Reshaping a nanobody against Rv1506c

The target is Rv1506c, a putative methyltransferase from Mycobacterium tuberculosis: MRIVNAADPFSINDLGCGYGALLDYLDARGFKTDYTGIDVSPEMVRAAALRFEGRANADFICAARIDREADYSVASGIFNVRLKSLDTEWCAHIEATLDMLNAASRRGFSFNCLTSYSDASKMRDDLYYADPCALFDLCKRRYSKSVALLHDYGLYEFTILVRKAS

The binder is a nanobody of 124 residues, which starts as: EVQLVESGGGVVQPGGSLRLSCAASGFPIDGYSMYWYRQAAGIERELIAAILILKGIYYVDSVKGRFTISRDNSENTMYLQMNSLRAEDTGLYYCARPDSGSGRFGSLEVILSWGQGTLVTVSS

Co-folded model of the target and the binder:
Amino acid sequence: MRIVNAADPFSINDLGCGYGALLDYLDARGFKTDYTGIDVSPEMVRAAALRFEGRANADFICAARIDREADYSVASGIFNVRLKSLDTEWCAHIEATLDMLNAASRRGFSFNCLTSYSDASKMRDDLYYADPCALFDLCKRRYSKSVALLHDYGLYEFTILVRKAS
Amino acid sequence: EVQLVESGGGVVQPGGSLRLSCAASGFPIDGYSMYWYRQAAGIERELIAAILILKGIYYVDSVKGRFTISRDNSENTMYLQMNSLRAEDTGLYYCARPDSGSGRFGSLEVILSWGQGTLVTVSS
């Protein structure tokens, strides 16, 4: 109760927003947000815009990049499907995207990946399974001293949180 | 400001060795992917080796087993140990840090910082 009452409004970018599930999550928990969802799929952006018609301070943009700075940015599920890209090309793409997330986020950002600790027999050739320690180390060295690696839940994925000093 | 300075080039006979250095300033070298390029006369620069922060060490086939990339984070310096040198290894050698926003591996496009280069001549 006090956490909700003490919470100030904040701005957030949702890179790879799909139908806007993150906005649902935030609204359900009483967060006051200025939300921008970004997705490459015109169909998902259109559906999200209709779904949230009338929601003040919610915008949906069909794009591959974030064009506005916000307090926070989130990238969920966007690093997993590499299709036929070589690992070297996909890793370069991830690195550039993380630099963009950092530049677009005043207070911090988060992202998730499939983990290299997944069962090798179940790994798919069209998916990318990231080294959680390498990504954590990159974030610590390049973006912030305040980085968390969350790999304690029952999925074949991990989450990294980067908190920036203001 | 970001600055990269290559050194260690020189004249060497075929079969010889050289060690190139890339001294970095303005950023911590251990936080970034770092590349070595080579430019022979009359052709474009080509990527020959890299330390990739998310993938590890990469070499093109023509230098595998002969060249070794490394870095010393305490000296903020990257190295290229070149053994068994051949005449076709003659050229200017550059180190580079890929800049944010490129999203490409090994390309010469737009977002790489270049040093002055160091000349390697393998005389036969």

At the outset, the site centres on the target's helices around Asp87 to Asp99 and Ala134 to Arg142. The nanobody's first binding loop, CDR1, meets target Arg141 and Arg142, CDR2 covers a hydrophobic patch between the helices, and CDR3 reaches target Thr88, Glu89 and Asp99. Numbering runs sequentially along each chain and follows no antibody scheme.

All structures and effects on binding here are computed, from a model's assessment of the predicted interface, rather than measured. Each mutant is made from and compared with the incumbent, the best design so far.

1. What happens with Gly31Ala + Tyr58His, when Gly31 in CDR1 makes a backbone hydrogen bond to target Arg142 and Tyr58 in CDR2 has no lasting contact? The pair is predicted to improve binding and becomes the incumbent. Ala31 keeps the bond and rests against target Arg141 and Arg142, while His58 meets target Thr88. The whole pose shifts, bringing framework Leu47 onto that threonine and taking binder Phe105 off it. Added packing may help, but neither substitution can be credited alone.

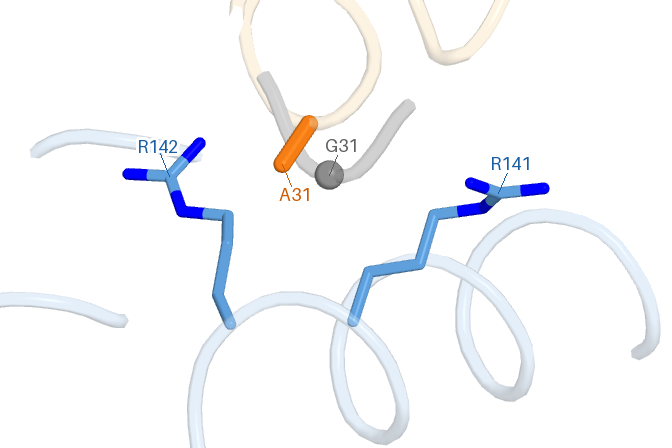
Gly31Ala beside target Arg141 and Arg142, with the old side chain in gray, the new in orange and target residues in blue. Only one of the repeated predictions is pictured each time, with dashes for its possible hydrogen bonds; the description keeps to bonds found in a majority of the models.

2. Leu54 in CDR2 sits among target Ile94, Ala134, Leu135 and Leu138, and Arg104 in CDR3 touches target Ala64, so how does Leu54Trp + Arg104Ala fare? It is far less likely to bind, by the model, and is dropped. No reliable pose emerges, leaving no new contacts to read. Tryptophan may be too bulky for the hydrophobic patch, though this pair alone cannot show that.

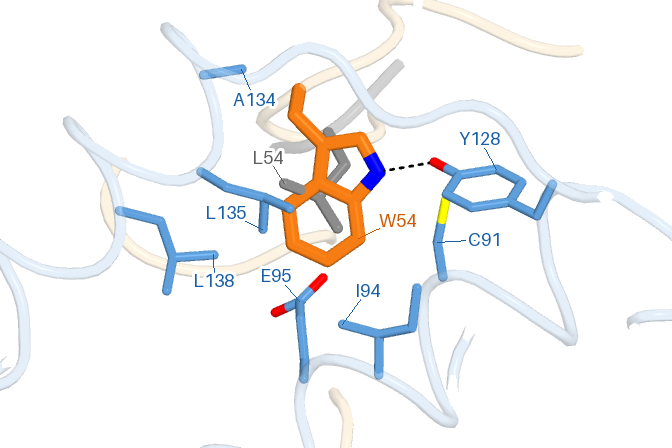
Leu54Trp among target residues including Ile94, Ala134, Leu135 and Leu138.

3. What of Arg104Ala + Ile111Arg, which shortens the same arginine at target Ala64 and replaces a CDR3 isoleucine with no steady partner? This mutant is expected to be a stronger binder, and both substitutions carry forward. Ala104 only grazes the target, and Arg111 finds no regular contact. Elsewhere, binder Tyr35, Ser100 and Val110 gain packing against target Thr88, Asp99 and Ala96, respectively. Removing a long, positive side chain near target Arg65 may let the loop settle, although Arg111 could contribute indirectly.

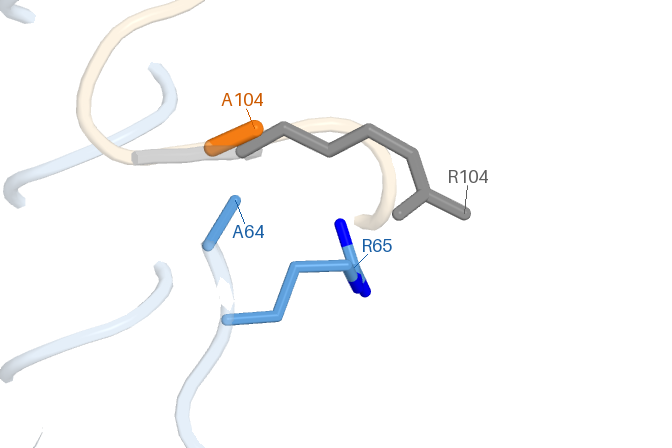
Arg104Ala next to target Ala64 and Arg65.

4. In CDR3, Phe105 now nestles among target Leu15, Gly16, Val40, Ala64 and Ile78, and Leu108 lies against target Ser85, Trp90 and His93. What does Phe105Trp + Leu108Ser do? Predicted binding is about the same, so the incumbent stays. Trp105 occupies much the same pocket and hydrogen-bonds to the backbone of target Ile78. Ser108 bonds to target Ser85 and still touches Trp90, but leaves His93. New polar contacts may offset lost packing.

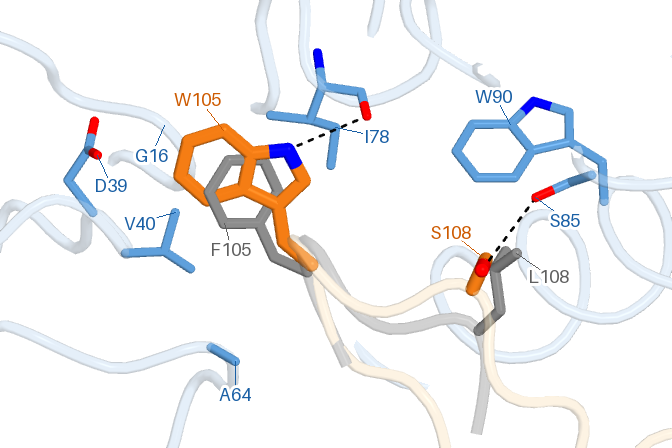
Phe105Trp + Leu108Ser with target residues including Val40, Ile78, Ser85 and Trp90.

5. How about Ala31Ser + Ser107Arg, where Ala31 touches target Arg141 and bonds to Arg142, and Ser107 in CDR3 has a backbone hydrogen bond to target His93? The model finds little difference in binding, and neither is kept. Both backbone bonds survive, as bonds that need no particular side chain often do. Ser31 loses the packing on target Arg141, perhaps balanced by a salt bridge from binder Lys55 to target Asp87.

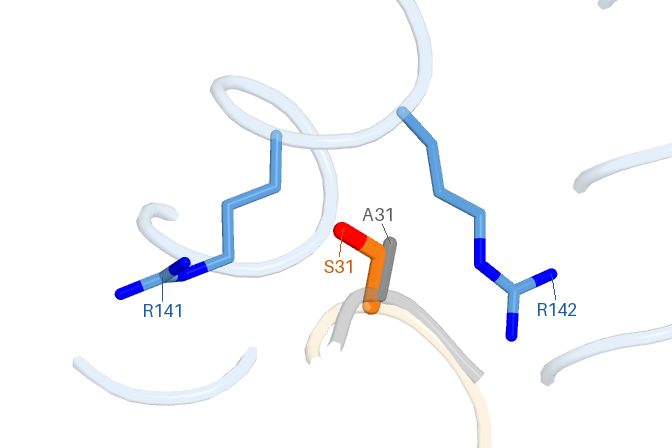
Ala31Ser alongside target Arg141 and Arg142.

6. In CDR2, Leu52 contacts target Asp87, Thr88 and Cys91, and His58 shares that threonine. Where does Leu52Trp + His58Ile lead? It is predicted to impair binding severely and is discarded. The model cannot place the nanobody with confidence. A large indole may crowd the helix where leucine fits, but the branched isoleucine could also be responsible.

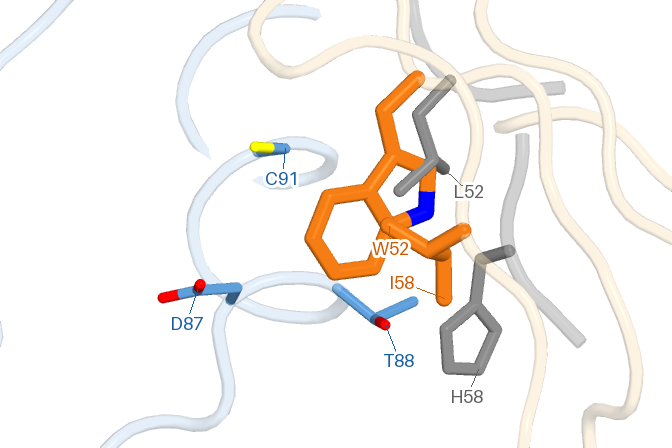
Leu52Trp + His58Ile with target Asp87, Thr88 and Cys91.

7. What follows from Asp30Gly + Val110Ile, given that Asp30 in CDR1 forms a salt bridge with target Arg141 and Val110 in CDR3 lies on target Ala92, His93 and Ala96? A weaker binder is expected, and the incumbent stands. Gly30 hardly reaches the arginine, Ile110 loses target Ala96, and binder Ser100 stops packing against target Asp99. The missing charge, a more flexible CDR1 or a displaced CDR3 could each contribute, and the pair does not separate them.

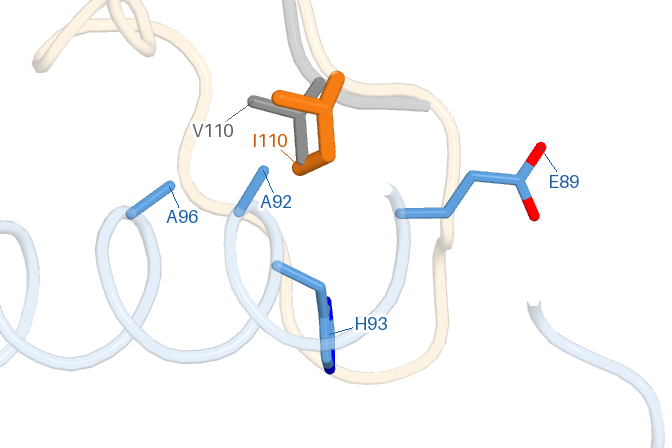
Val110Ile near target Glu89, Ala92, His93 and Ala96.

8. What does His58Asn do by itself, at the position that leans on target Thr88? It leaves predicted binding essentially unchanged and is not adopted. Asn58 touches the same threonine, which suggests that a smaller polar side chain can serve here and the histidine ring is dispensable.

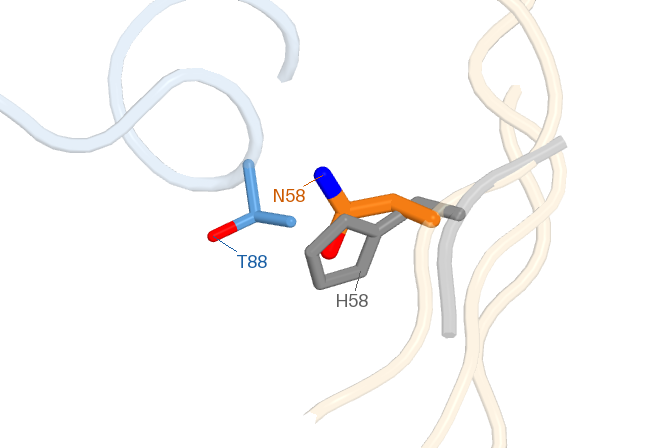
His58Asn beside target Thr88.

9. Within CDR3, Pro98 rests on target Ala92 and Gly103 makes a backbone hydrogen bond to target Arg65. How does the loop take Pro98Trp + Gly103Asn? The mutant is much less likely to bind, by the model, and is set aside. Without a trustworthy pose, contacts offer no explanation. Replacing a compact proline with the largest side chain may disturb the base of the loop, though the asparagine cannot be cleared.

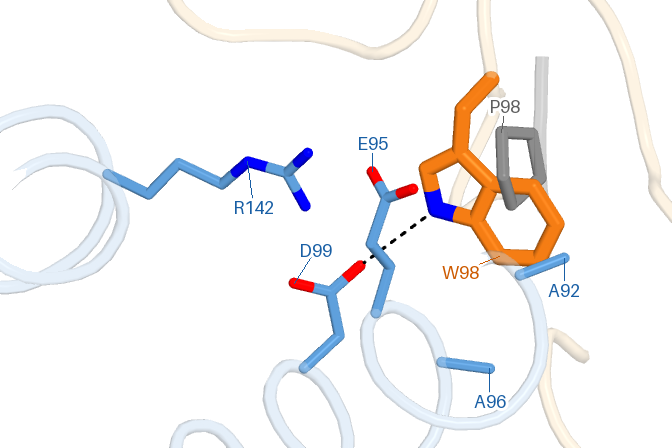
Pro98Trp with target Ala92, Glu95, Ala96, Asp99 and Arg142.

10. Which way does Ala31Gly + Ala104Glu go, when Ala31 contacts target Arg141 and Arg142 and Ala104 merely brushes target Ala64, Arg65, His93 and Thr97? It is predicted to weaken binding, so both alanines remain. Gly31 keeps its backbone bond but loses target Arg141. Glu104 packs against target Ala64 and Arg65 with no salt bridge, while binder Leu54 loses target Leu138 and binder Ser100 loses its bond to target Asp99. These scattered losses may outweigh the new packing, but which substitution causes them is unclear.

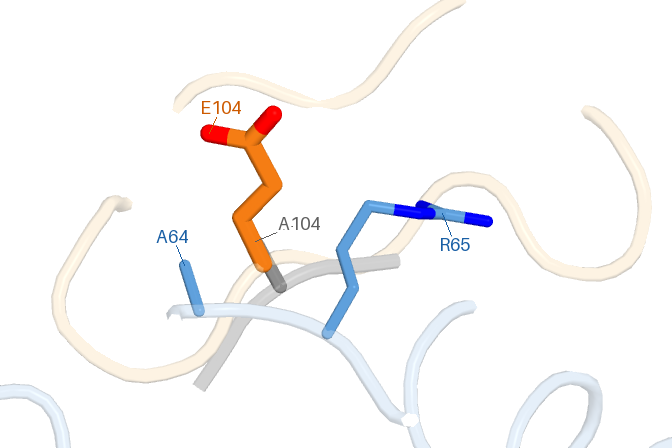
Ala104Glu near target Ala64 and Arg65.

11. And Gly103Pro alone, at the glycine whose backbone bonds to target Arg65? This substitution is predicted to impair binding and goes no further. Pro103 loses the bond and scarcely touches the arginine, while binder Pro98 comes off target Ala92. Proline restricts the backbone and lacks an amide hydrogen, so it plausibly forces a less suitable shape on the loop.

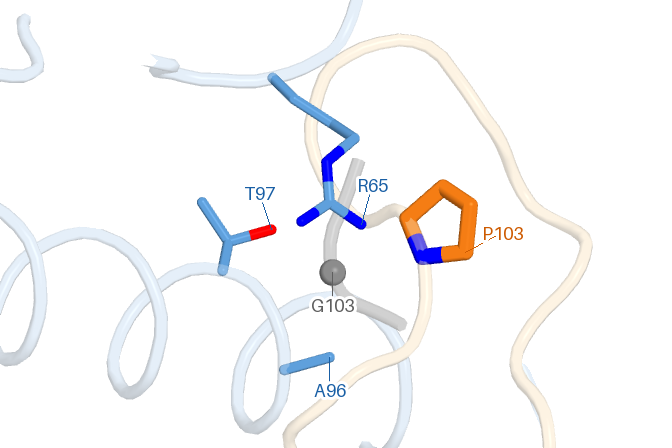
Gly103Pro with target Arg65, Ala96 and Thr97.

12. Ile53 in CDR2 lies against target Glu95 and Leu138, while Ala104 skims the surface around target Arg65. What comes of Ile53Val + Ala104Asp? The mutant is about as likely to bind, by the model, and the incumbent is retained. Val53 keeps both partners, and Asp104 makes only glancing contact. A negative charge at 104 thus seems tolerable, with no evident reward from the nearby arginine.

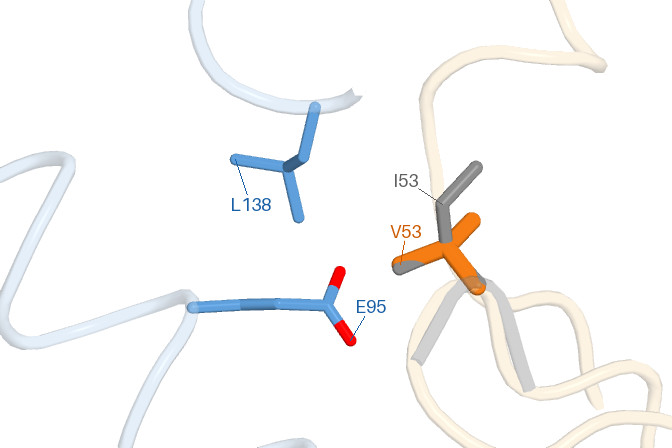
Ile53Val beside target Glu95 and Leu138.

13. What happens when Lys55 in CDR2, which touches target Asp87 and Cys91, gives up its charge for a ring in Lys55Tyr? The change is predicted to strengthen binding slightly, making this the new incumbent. Tyr55 retains both contacts and adds a hydrogen bond to target Arg82, while binder Leu54 gains target Cys91. In several earlier mutants the lysine sits close to that like-charged arginine, so a neutral ring with a hydroxyl probably suits this mixed-charge surface a little better.

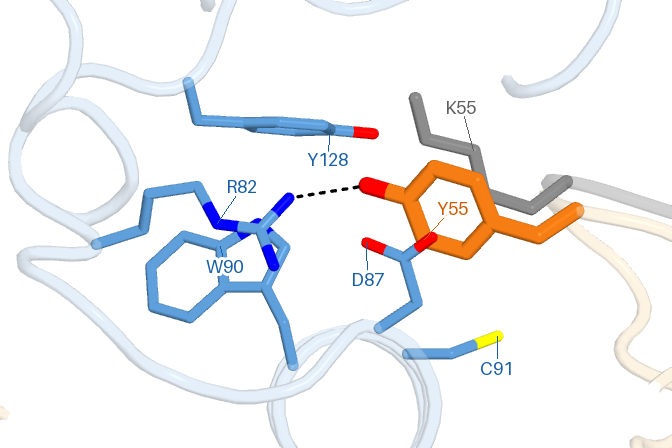
Lys55Tyr among target Arg82, Asp87, Trp90, Cys91 and Tyr128.

14. How does Pro98Leu + Phe105Tyr compare, with Pro98 on target Ala92 and Phe105 in the pocket around target Val40 and Ile78? Predicted binding hardly moves, and the pair is not kept. Leu98 meets target Glu95 and Ala96, while Tyr105 gives up most of the pocket to lie against target Ala64 and His93. Its hydroxyl may be unwelcome in so nonpolar a spot, but the contacts do not explain why leaving costs so little.

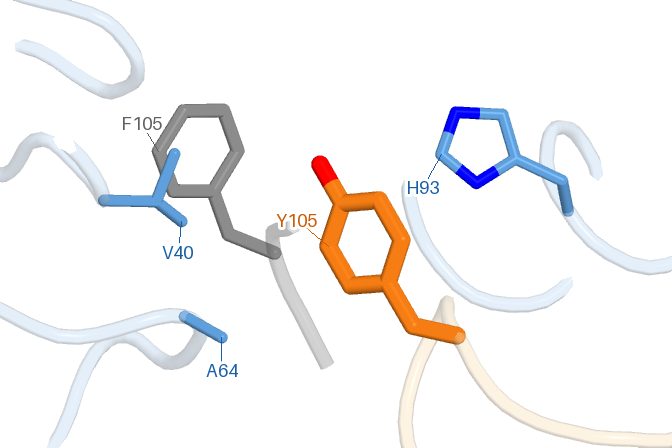
Phe105Tyr with target Val40, Ala64 and His93, the old binder superimposed on the new pose.

15. What does Ile53Val do on its own, trimming the side chain that touches target Glu95 and Leu138? An equally good binder is expected, so isoleucine stays. Val53 holds both contacts, suggesting that the extra carbon adds little. Binder Asp30 also trades its salt bridge with target Arg141 for a backbone hydrogen bond, so that charge pair may not be essential.

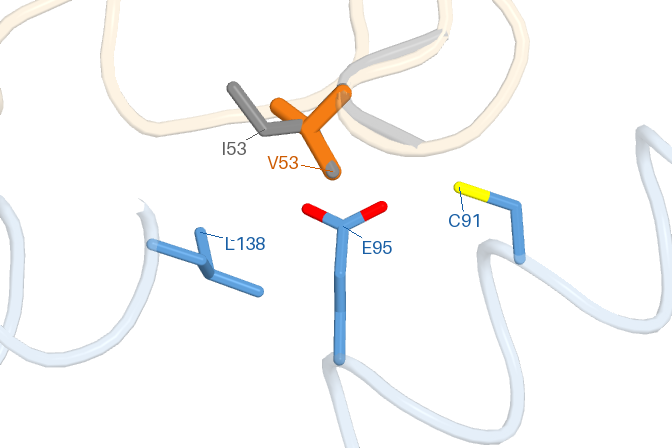
Ile53Val with target Cys91, Glu95 and Leu138.

16. What if Gly103His puts an imidazole at the position whose backbone bonds to target Arg65? Binding is predicted to stay about level, and glycine is retained. His103 preserves the bond, adds hydrogen bonds to target His93 and Thr97, and also packs against target Ala96 and Met100. Meanwhile, binder His58 and Pro98 lose target Thr88 and Ala92. Those losses, or the cost of burying a polar ring, may cancel the local gain.

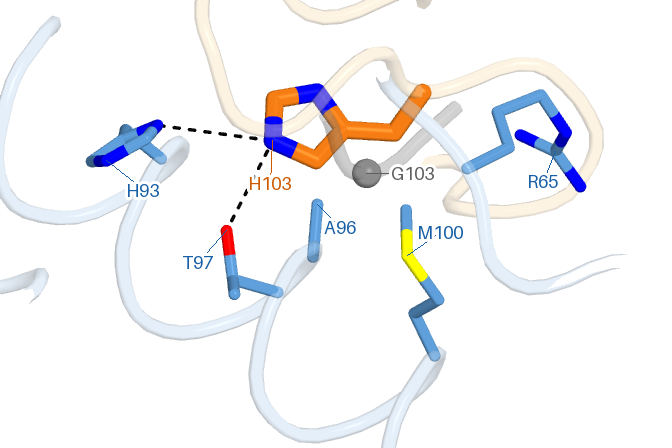
Gly103His among target Arg65, His93, Ala96, Thr97 and Met100.

17. With Gly103 bonded to target Arg65 and Val110 resting on target Ala92, His93 and Ala96, what is the effect of Gly103Ser + Val110Phe? The model sees no clear change in binding, and the incumbent holds. Ser103 only grazes the arginine and Phe110 has no stable contact, but binder Ser102 picks up a backbone bond to target Arg65. A neighbour can apparently stand in for position 103, and the valine's packing seems expendable.

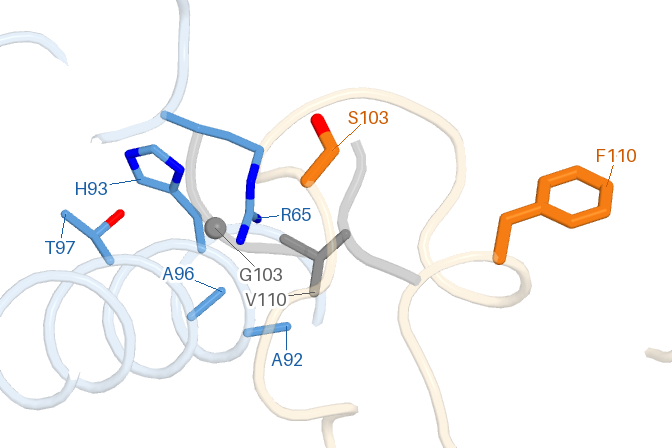
Gly103Ser + Val110Phe with target Arg65, Ala92, His93, Ala96 and Thr97.

18. Ile53 touches target Glu95 and Leu138, and Leu54 covers target Cys91, Ile94, Ala134, Leu135 and Leu138. How does Ile53Thr + Leu54Trp turn out? It is expected to be a far weaker binder and is rejected. Trp54 keeps the leucine's partners, reaches target Tyr128 and bonds to target Glu95. Yet Thr53 almost loses touch, and binder Ala31 lets go of target Arg142. Both mutants containing Trp54 fare very poorly, suggesting that its bulk displaces neighbouring contacts, although neither isolates it and the polar threonine may share the blame.

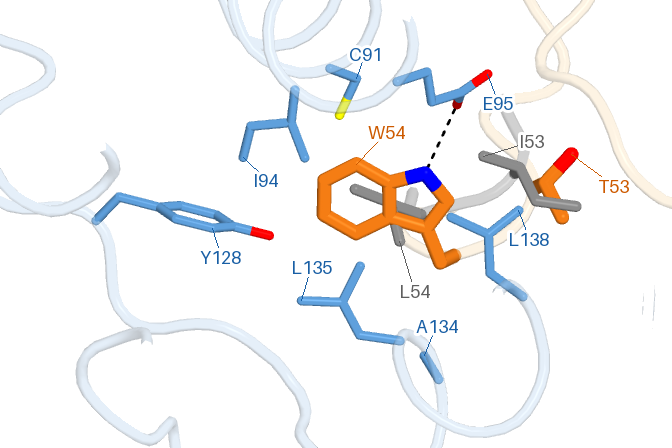
Ile53Thr + Leu54Trp with target residues including Ile94, Glu95, Tyr128 and Leu138.

19. What about Leu54Phe + Ala104Gln, which changes the same leucine on the hydrophobic patch and the alanine that brushes target Thr97 and its surroundings? Predicted binding is much the same, and neither substitution is taken up. Phe54 keeps the patch except for target Leu138, and Gln104 makes a backbone hydrogen bond to target Thr97. There seems to be room for a single ring at 54, with no evident advantage over leucine.

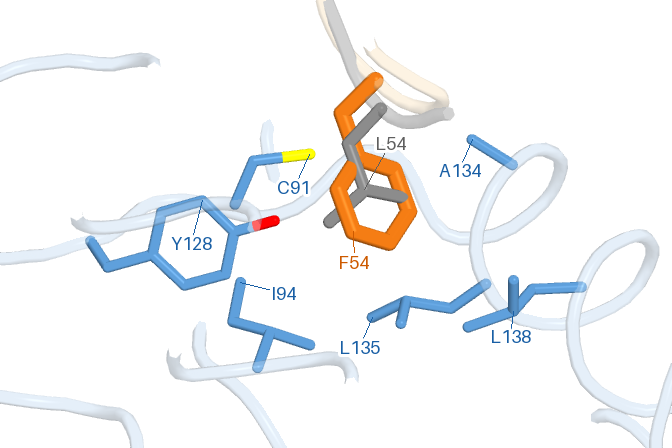
Leu54Phe among target Cys91, Ile94, Tyr128, Ala134, Leu135 and Leu138.

The best design overall carries Gly31Ala + Lys55Tyr + Tyr58His + Arg104Ala + Ile111Arg: EVQLVESGGGVVQPGGSLRLSCAASGFPIDAYSMYWYRQAAGIERELIAAILILYGIHYVDSVKGRFTISRDNSENTMYLQMNSLRAEDTGLYYCARPDSGSGAFGSLEVRLSWGQGTLVTVSS

It is far more likely to bind than the starting nanobody, by the model, although confidence in its interface is only moderate.

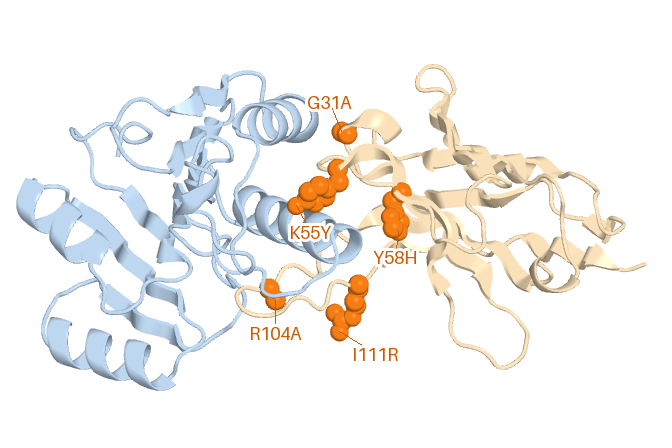
The whole final complex, with the target in pale blue, the binder in pale orange and side chains that differ from the start as orange spheres.

What, then, does this target want from a binder? The predictions favor medium-sized hydrophobic side chains at binder positions 52 to 54, covering the helical surface around target Cys91, Ile94 and Leu138. Valine at 53 and phenylalanine at 54 appear acceptable. Beside them, tyrosine at 55 reaches target Arg82 and gives the only gain traced to a single substitution, a slight one. Histidine or asparagine serves at 58. In CDR1, the favored design sets Asp30 and Ala31 against target Arg141 and Arg142, with binder Ser33 bonded to target Glu95.

In CDR3, the predictions favor a loop that makes backbone bonds to target Ala64, Arg65 and His93, with alanine at 104. Binder Phe105 fills a nonpolar pocket and Leu108 and Val110 lie along a helix, though all three tolerate change in the pairs tried. The predictions argue against proline at 103 and, less certainly because each comes with a second substitution, against tryptophan at 52, 54 or 98 and glycine at 30 or 31. Extra contacts at one position are no assurance of better predicted binding, so each substitution is best judged across the whole interface.